# Refining a minibinder against the hemerythrin-like protein CA_C0069

A phenylalanine on a helix of the putative hemerythrin-like protein CA_C0069, from Eubacteriales, marked the site studied here. It shared the surface with a tyrosine, several aliphatic side chains and a scattering of lysines.

Target sequence: MISWETQYELGIKSIDDQHKELVNIINKMAALLIEAKQGVDIYDEVATVINDLKKYTIYHFKYEENLFDQYSYEYKDTHKAEHDKLVSDIEELDLSSFDEDQIKHTNDLLKFLITWLFKHISGSDFLYRDLLKGYNVQ

Starting minibinder, 90 residues long: SEKRIRLIIDDIEDMLEILEEFYEEMKEKGDNGILAVKLNIEIRGEFMLELGEKELKKILDEIAKNVNLEKIGELIEILKERKEELEEEL

Predicted complex (target, then binder):
């Protein structure tokens, strides 16, 4: 499972805590995939994790976007566009396809989420770090 | 079992897709995808351990400690070789 490491931190406690929670949700999905590989039916559980991910992602993105507005972050529109695209992709997930092949669909989603979210965290989120730290955002 | 071997091969193919894409992006752009690759490798290491691939787990853990282009290239070759060995067992 993914262990949280200090190299992932922006140095903004509220944001870093929210990124830790995203890792926690990813780890829950990975644990379910292991169970599915052992023959366990994970449909209800993966649907719950996907719903939790959607809610937490929306919360986290709005939290960041409010900070962008508050501090007039120069690249807020580009950053929000990335957020809006992911939320749209998650909302369009077809949970009925998971019933056909739980291992394949959970694995595809896990791979997509890790790649997208953590490229976003390590790239786009680091661009706002100095602005928010300059204003002593906690 | 044949089912366990196919699950391992499937995971290796998924890793190869991730790693080959990263390798090409890093060559072209000096990409910021290192964290995403590290985290994918860490999770795949847990899958390998659960499926009985202890040596792959050790290799994945070692590479996840310091992801770079050279080590990813080496991992790609190790995974291709292991996949071929497993395919011969089918």
């Amino acid at each position: 499972m993914i262990s949280w490491e200090t190299q992932y931190e922006l140095g903004i406690k509220s944001i870093d805590d929210q990124h830790k929670e995203l890792v926690n949700i990813i780890n829950k999905m990975a644990a379910l995939l292991i169970e599915a590989k052992q023959g366990v039916d994970i449909y209800d559980e993966v649907a719950t994790v996907i719903n939790d991910l959607k809610k937490y992602t929306i919360y986290h993105f709005k939290y960041e976007e409010n900070l962008f507005d508050q501090y007039s972050y120069e690249y807020k529109d580009t950053h929000k566009a990335e957020h809006d695209k992911l939320v749209s992709d998650i909302e369009e997930l077809d949970l009925s396809s998971f019933d056909e092949d739980q291992i394949k669909h959970t694995n595809d989603l896990l791979k997509f989420l890790i790649t997208w979210l953590f490229k976003h965290i390590s790239g786009s989120d680091f661009l706002y770090r100095d602005l928010l730290k300059g204003y002593n955002v906690q | 079992s044949e089912k366990r071997i196919r699950l391992i091969i499937d995971d290796i193919e998924d890793m190869l897709e991730i790693l080959e894409e990263f390798y090409e992006e890093m060559k072209e752009k000096g990409d910021n995808g290192i964290l995403a690759v590290k985290l994918n490798i860490e999770i795949r290491g847990e899958f390998m351990l659960e499926l009985g691939e202890k040596e792959l787990k050790k290799i994945l853990d070692e590479i996840a400690k310091n992801v770079n282009l050279e080590k990813i290239g080496e991992l790609i070759e190790i995974l291709k070789e292991r996949k071929e060995e497993l395919e011969e067992e089918l």

All structures and effects on binding described here were inferred by computation, not observed in experiments. Each design was made from the best one so far, called the reference, and compared with it.

## 1. L39E

L39, on the binder's second helix, lay against target I2, Y8 and F118. With glutamate there, the design ranked better and became the reference. E39 kept that packing and added a hydrogen bond to Y8, which probably outweighed its closeness to the negatively charged target E5.

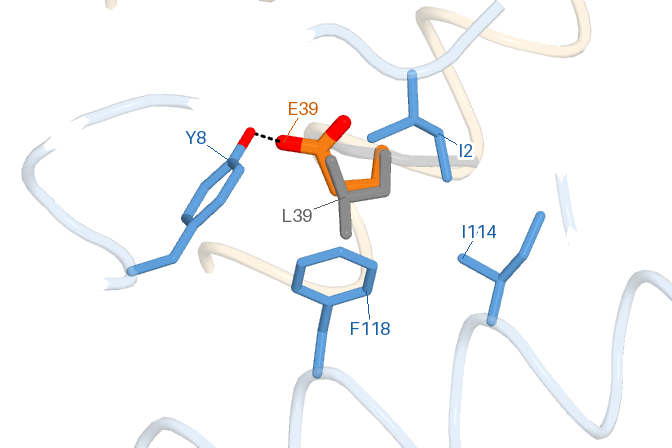
L39E, with the old side chain in gray, the new one in orange, and target I2, Y8, I114 and F118 in blue. Each close-up shows one of several predicted models, with close polar atoms joined by dashes; the discussion ignores those that don't recur across predictions.

## 2. K38R+F47Y

On the second helix, K38 formed a salt bridge with target E5, while F47 nestled among target L33, I34, K37 and L110. The pair ranked far worse. R38 preserved the bridge, but Y47 retained only K37, suggesting that its hydroxyl suited this hydrophobic patch poorly.

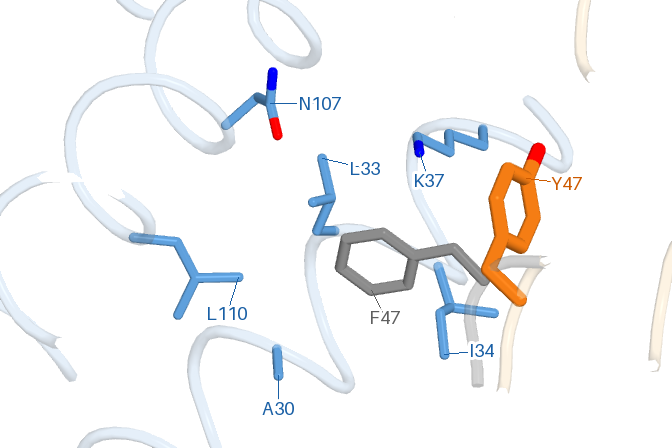
F47Y among target A30, L33, I34, K37, N107 and L110.

## 3. E50I

Farther along that helix, E50 rested on target I34. Isoleucine left the ranking about the same and was not kept. It reached target K37 as well as I34, a gain perhaps offset by binder I43 losing touch with target A30.

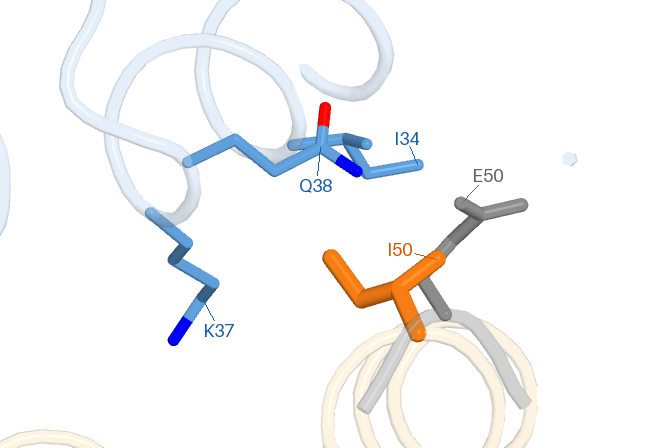
E50I beside target I34, K37 and Q38.

## 4. L35S+R44E

L35, in the loop between the first two helices, covered target Q7, Y8, F118 and S122. R44, on the second helix, hydrogen-bonded to target N107 and leaned on K111. This design ranked roughly level with the reference, which stayed in place.

S35 only grazed the target. E44 formed a salt bridge with target K111 while binder D14 and E17 lost theirs, so the lysine may simply have traded partners.

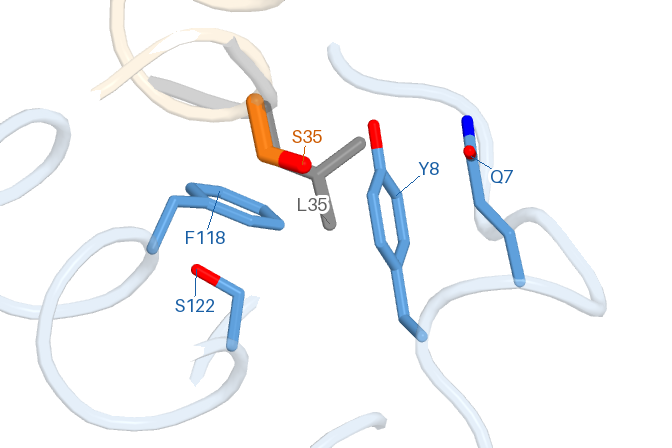
L35S facing target Q7, Y8, F118 and S122.

## 5. N32S+E39D+I43L

Loop residue N32 brushed target K119, S122 and G123. E39 held target I2, Y8 and F118, and I43, a helical turn away, fitted against target M1, I2, A30 and I114. Together the edits ranked worse.

S32 stayed peripheral, and D39 kept the packing and hydrogen bond. L43 exchanged target I2 and I114 for L110, making its different branching a plausible but unproven cause.

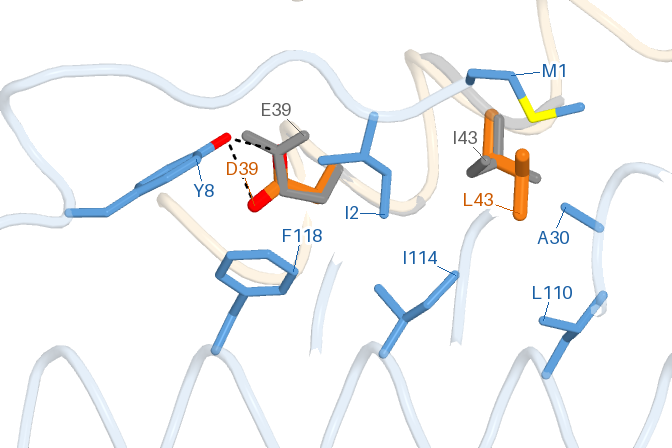
I43L and E39D with target M1, I2, Y8, A30, L110, I114 and F118.

## 6. N40A+I43W

N40, on the second helix, touched target I114 and hydrogen-bonded to T115, while I43 met target M1, I2, A30 and I114. The result ranked far worse, and the complex could not be modelled reliably. Alanine has no hydrogen-bonding side chain and tryptophan may have been too bulky, but no contacts were available to check either idea.

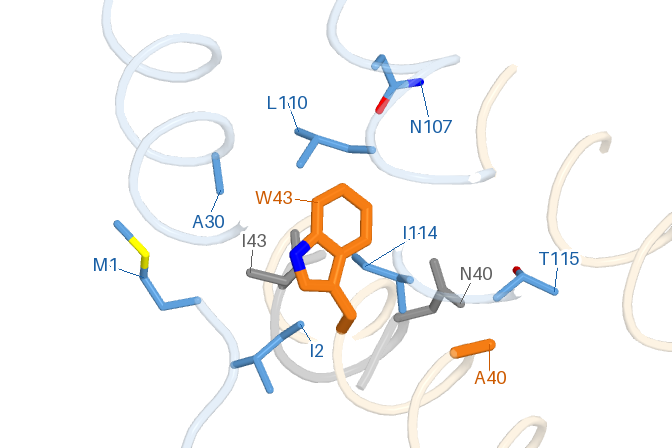
I43W and N40A with target residues including I2, A30, I114 and T115.

## 7. E17W+N40S

E17, on the first helix, paired with the charge of target K111, and N40 engaged target I114 and T115. Replacing both gave a design that ranked far worse. W17 hardly reached K111, and S40 only skimmed I114. The missing T115 hydrogen bond was the likelier problem, since design 4 had lost the E17 bridge without an overall penalty.

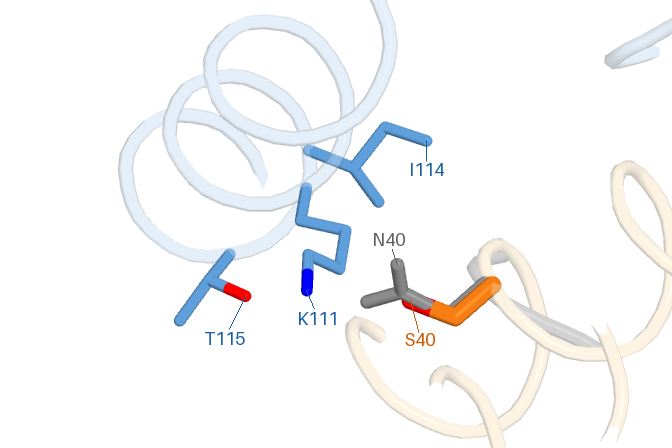
N40S near target K111, I114 and T115.

## 8. E25D

E25, on the first helix, made a salt bridge with target K119. Aspartate ranked about the same and was not adopted. The shorter acid lost the bridge, which suggested that this pairing contributed little.

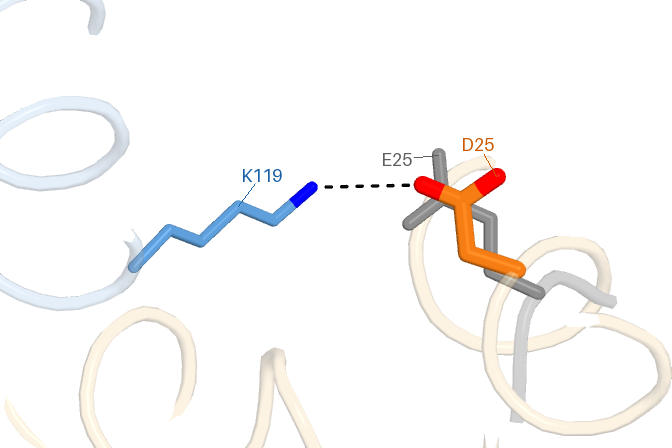
E25D opposite target K119.

## 9. E25W+L35Q

These edits replaced E25, the partner of target K119, and L35, which lay over target Q7, Y8, F118 and S122. The combination ranked far worse. W25 rested against K119 without a salt bridge, Q35 kept all but Q7, and binder I43 lost target A30. These modest contact changes did not explain so large a drop.

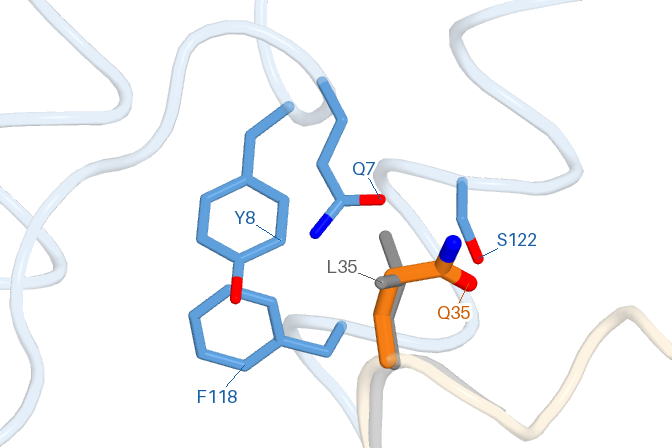
L35Q with target Q7, Y8, F118 and S122.

## 10. D11N+L35S+F47Y

D11, on the first helix, formed a salt bridge with target K37. L35 covered the area around target Y8 and F118, and F47 sat against target L33, I34, K37 and L110. This design ranked far worse than the reference.

N11 made no lasting contact, S35 touched only F118, and Y47 again kept only K37. Because L35S had been tolerated in design 4, suspicion fell on the other two edits.

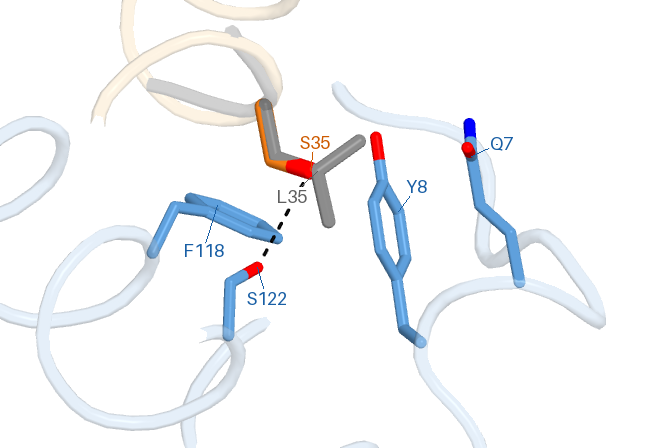
L35S alongside target Q7, Y8, F118 and S122.

## 11. E42F

E42, on the second helix, sat near the like charge of target E5. The ranking hardly moved with phenylalanine, so glutamate stayed. F42 gained packing against target M1 and I2 while binder I43 lost target A30, and the effects may have cancelled.

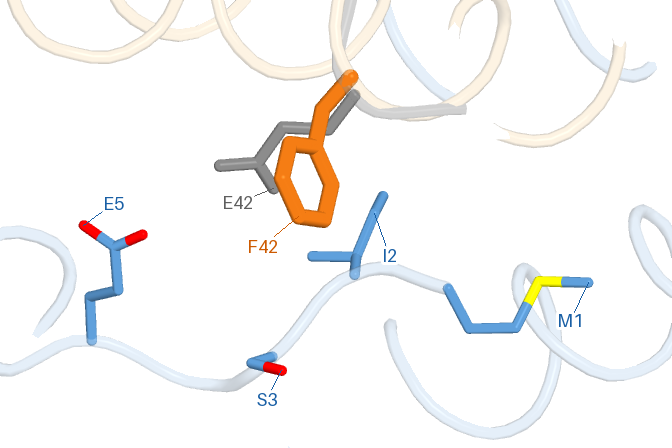
E42F next to target M1, I2, S3 and E5.

## 12. E17Y+E25Q

Binder E17 and E25 formed salt bridges with target K111 and K119, respectively. The edited design ranked worse. Y17 found no stable partner, while Q25 hydrogen-bonded to K119. Each bridge had seemed dispensable earlier, so the cost may have come from removing negative charge opposite a lysine-rich surface.

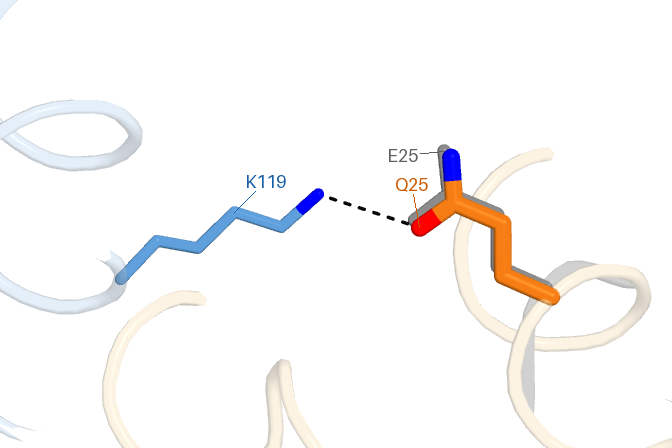
E25Q beside target K119.

## 13. A36T

A36, in the binder's loop, sat against target T115. Threonine ranked worse. It still touched T115, but binder N40 lost its hydrogen bond to that residue, probably because the larger, branched side chain disturbed the local fit.

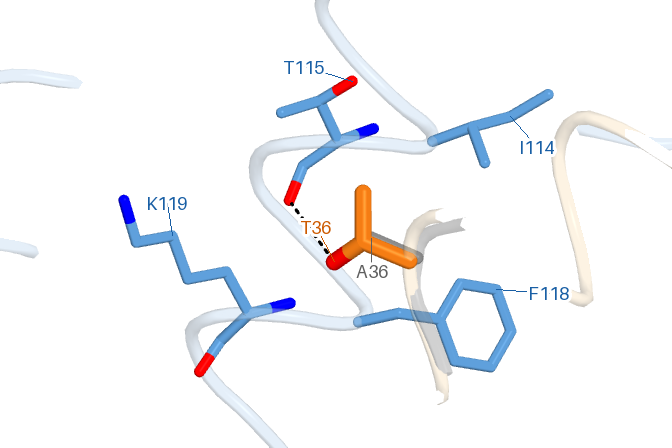
A36T near target I114, T115, F118 and K119.

## 14. E50L

Leucine replaced binder E50, which rested on target I34. The design ranked far worse and yielded no dependable model of the complex. Isoleucine had been tolerated here, so losing the charge was not a sufficient explanation, and the cause remained unclear.

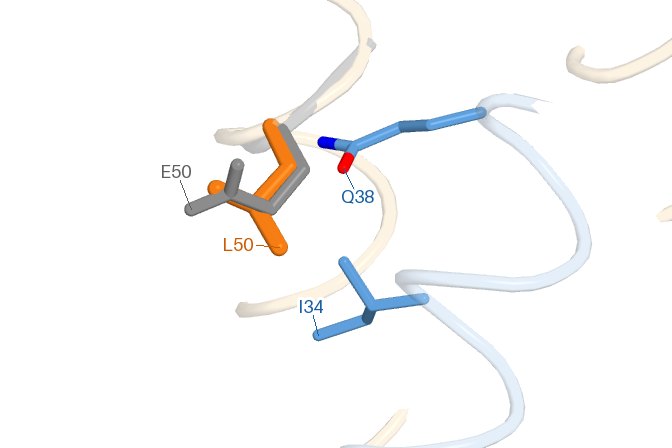
E50L laid onto the reference's pose, with target I34 and Q38.

## 15. D11R

This edit reversed the charge of binder D11, the salt-bridge partner of target K37. It ranked far worse, and the binder's placement became uncertain. Repulsion between arginine and lysine was a reasonable guess at the cause.

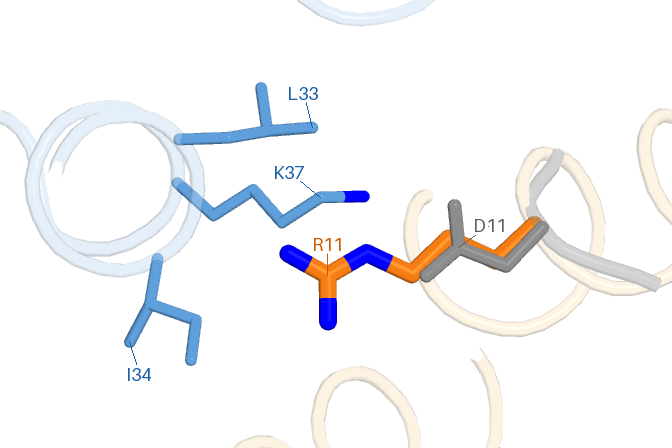
D11R laid onto the reference's pose, with target L33, I34 and K37.

## 16. K3R+L35P+R44Y

K3, early in the first helix, had no consistent target contact. L35 lay on target Q7, Y8, F118 and S122, and R44 engaged target N107 and K111. The design ranked better, and all three edits entered the reference.

R3 hydrogen-bonded to the backbone of target K37, P35 kept Y8 and S122, and Y44 made only glancing contact. Elsewhere, binder L7, D11 and E50 gained contacts with target I103, N107 and Q38, respectively. Arginine's reach or a loop stiffened by proline could have helped, but no edit was tested alone.

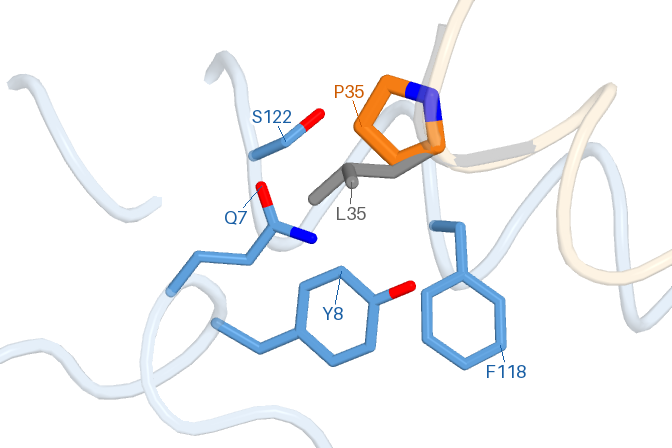
L35P against target Q7, Y8, F118 and S122.

## 17. N40H+E50S

Binder N40 touched target I114 and hydrogen-bonded to T115, while E50 lay against target I34 and Q38 and hydrogen-bonded to the latter. This pair ranked better and was carried forward.

H40 kept the contacts of asparagine and added packing against target K111. S50 retained I34 and made a backbone hydrogen bond with Q38, and binder Y44 gained a hydrogen bond to target N107. The recent L7–I103 and D11–N107 contacts disappeared, as did a close approach between binder D14 and the like-charged target D108. Histidine's ring may have filled the space better, though the two edits could not be separated.

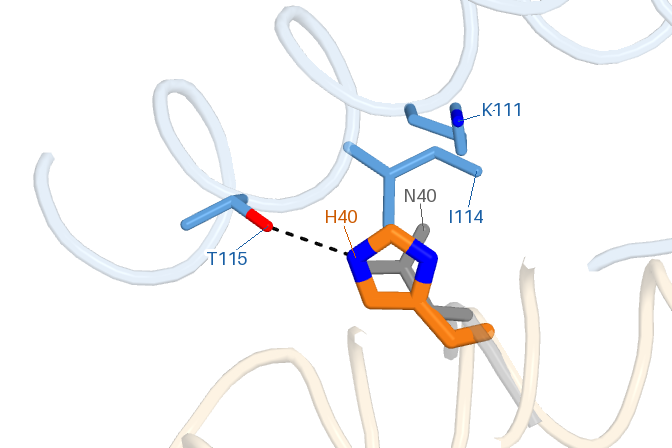
N40H among target K111, I114 and T115.

## The final design

Design 17 was the best overall. It carried K3R+L35P+L39E+N40H+R44Y+E50S and ranked far better than the start, with a confidently predicted interface.

Final sequence: SERRIRLIIDDIEDMLEILEEFYEEMKEKGDNGIPAVKEHIEIYGEFMLSLGEKELKKILDEIAKNVNLEKIGELIEILKERKEELEEEL

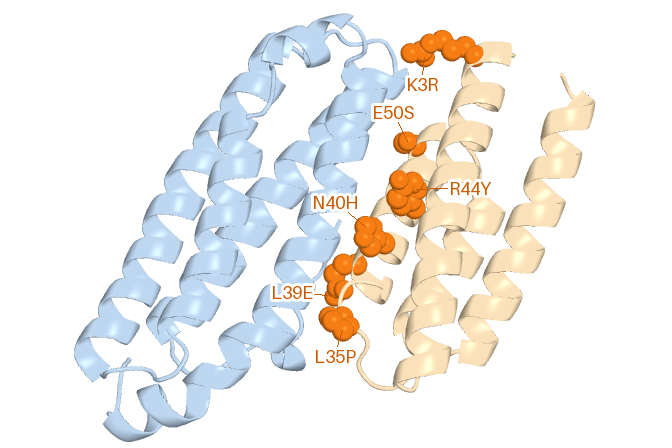
The final complex, with the target in pale blue, the binder in pale orange, and side chains that differ from the start as orange spheres.

## What this target wants from a binder

The predictions favored a second helix that combined hydrophobic packing with well-placed hydrogen bonds. Binder I43 covered target M1, I2 and I114, and F47 covered target L33, I34 and L110. Positions 39 and 40 suited side chains able to both pack and hydrogen-bond: glutamate toward target Y8, the only improvement traced to a single edit, and histidine or asparagine toward target T115.

On the first helix, the predictions favored acids facing the target's lysines, especially D11 opposite target K37. In the loop, they preferred alanine to threonine at 36. Binder R3, P35 and Y44 were supported only as a group, and S50 only alongside H40.

The single edits to avoid were D11R, A36T and E50L. Combined edits also argued, less directly, against tyrosine at 47, leucine or tryptophan at 43, very short side chains at 40, and aromatics at 17 or 25. Extra hydrophobic contact at 42 or 50 brought no predicted gain in binding.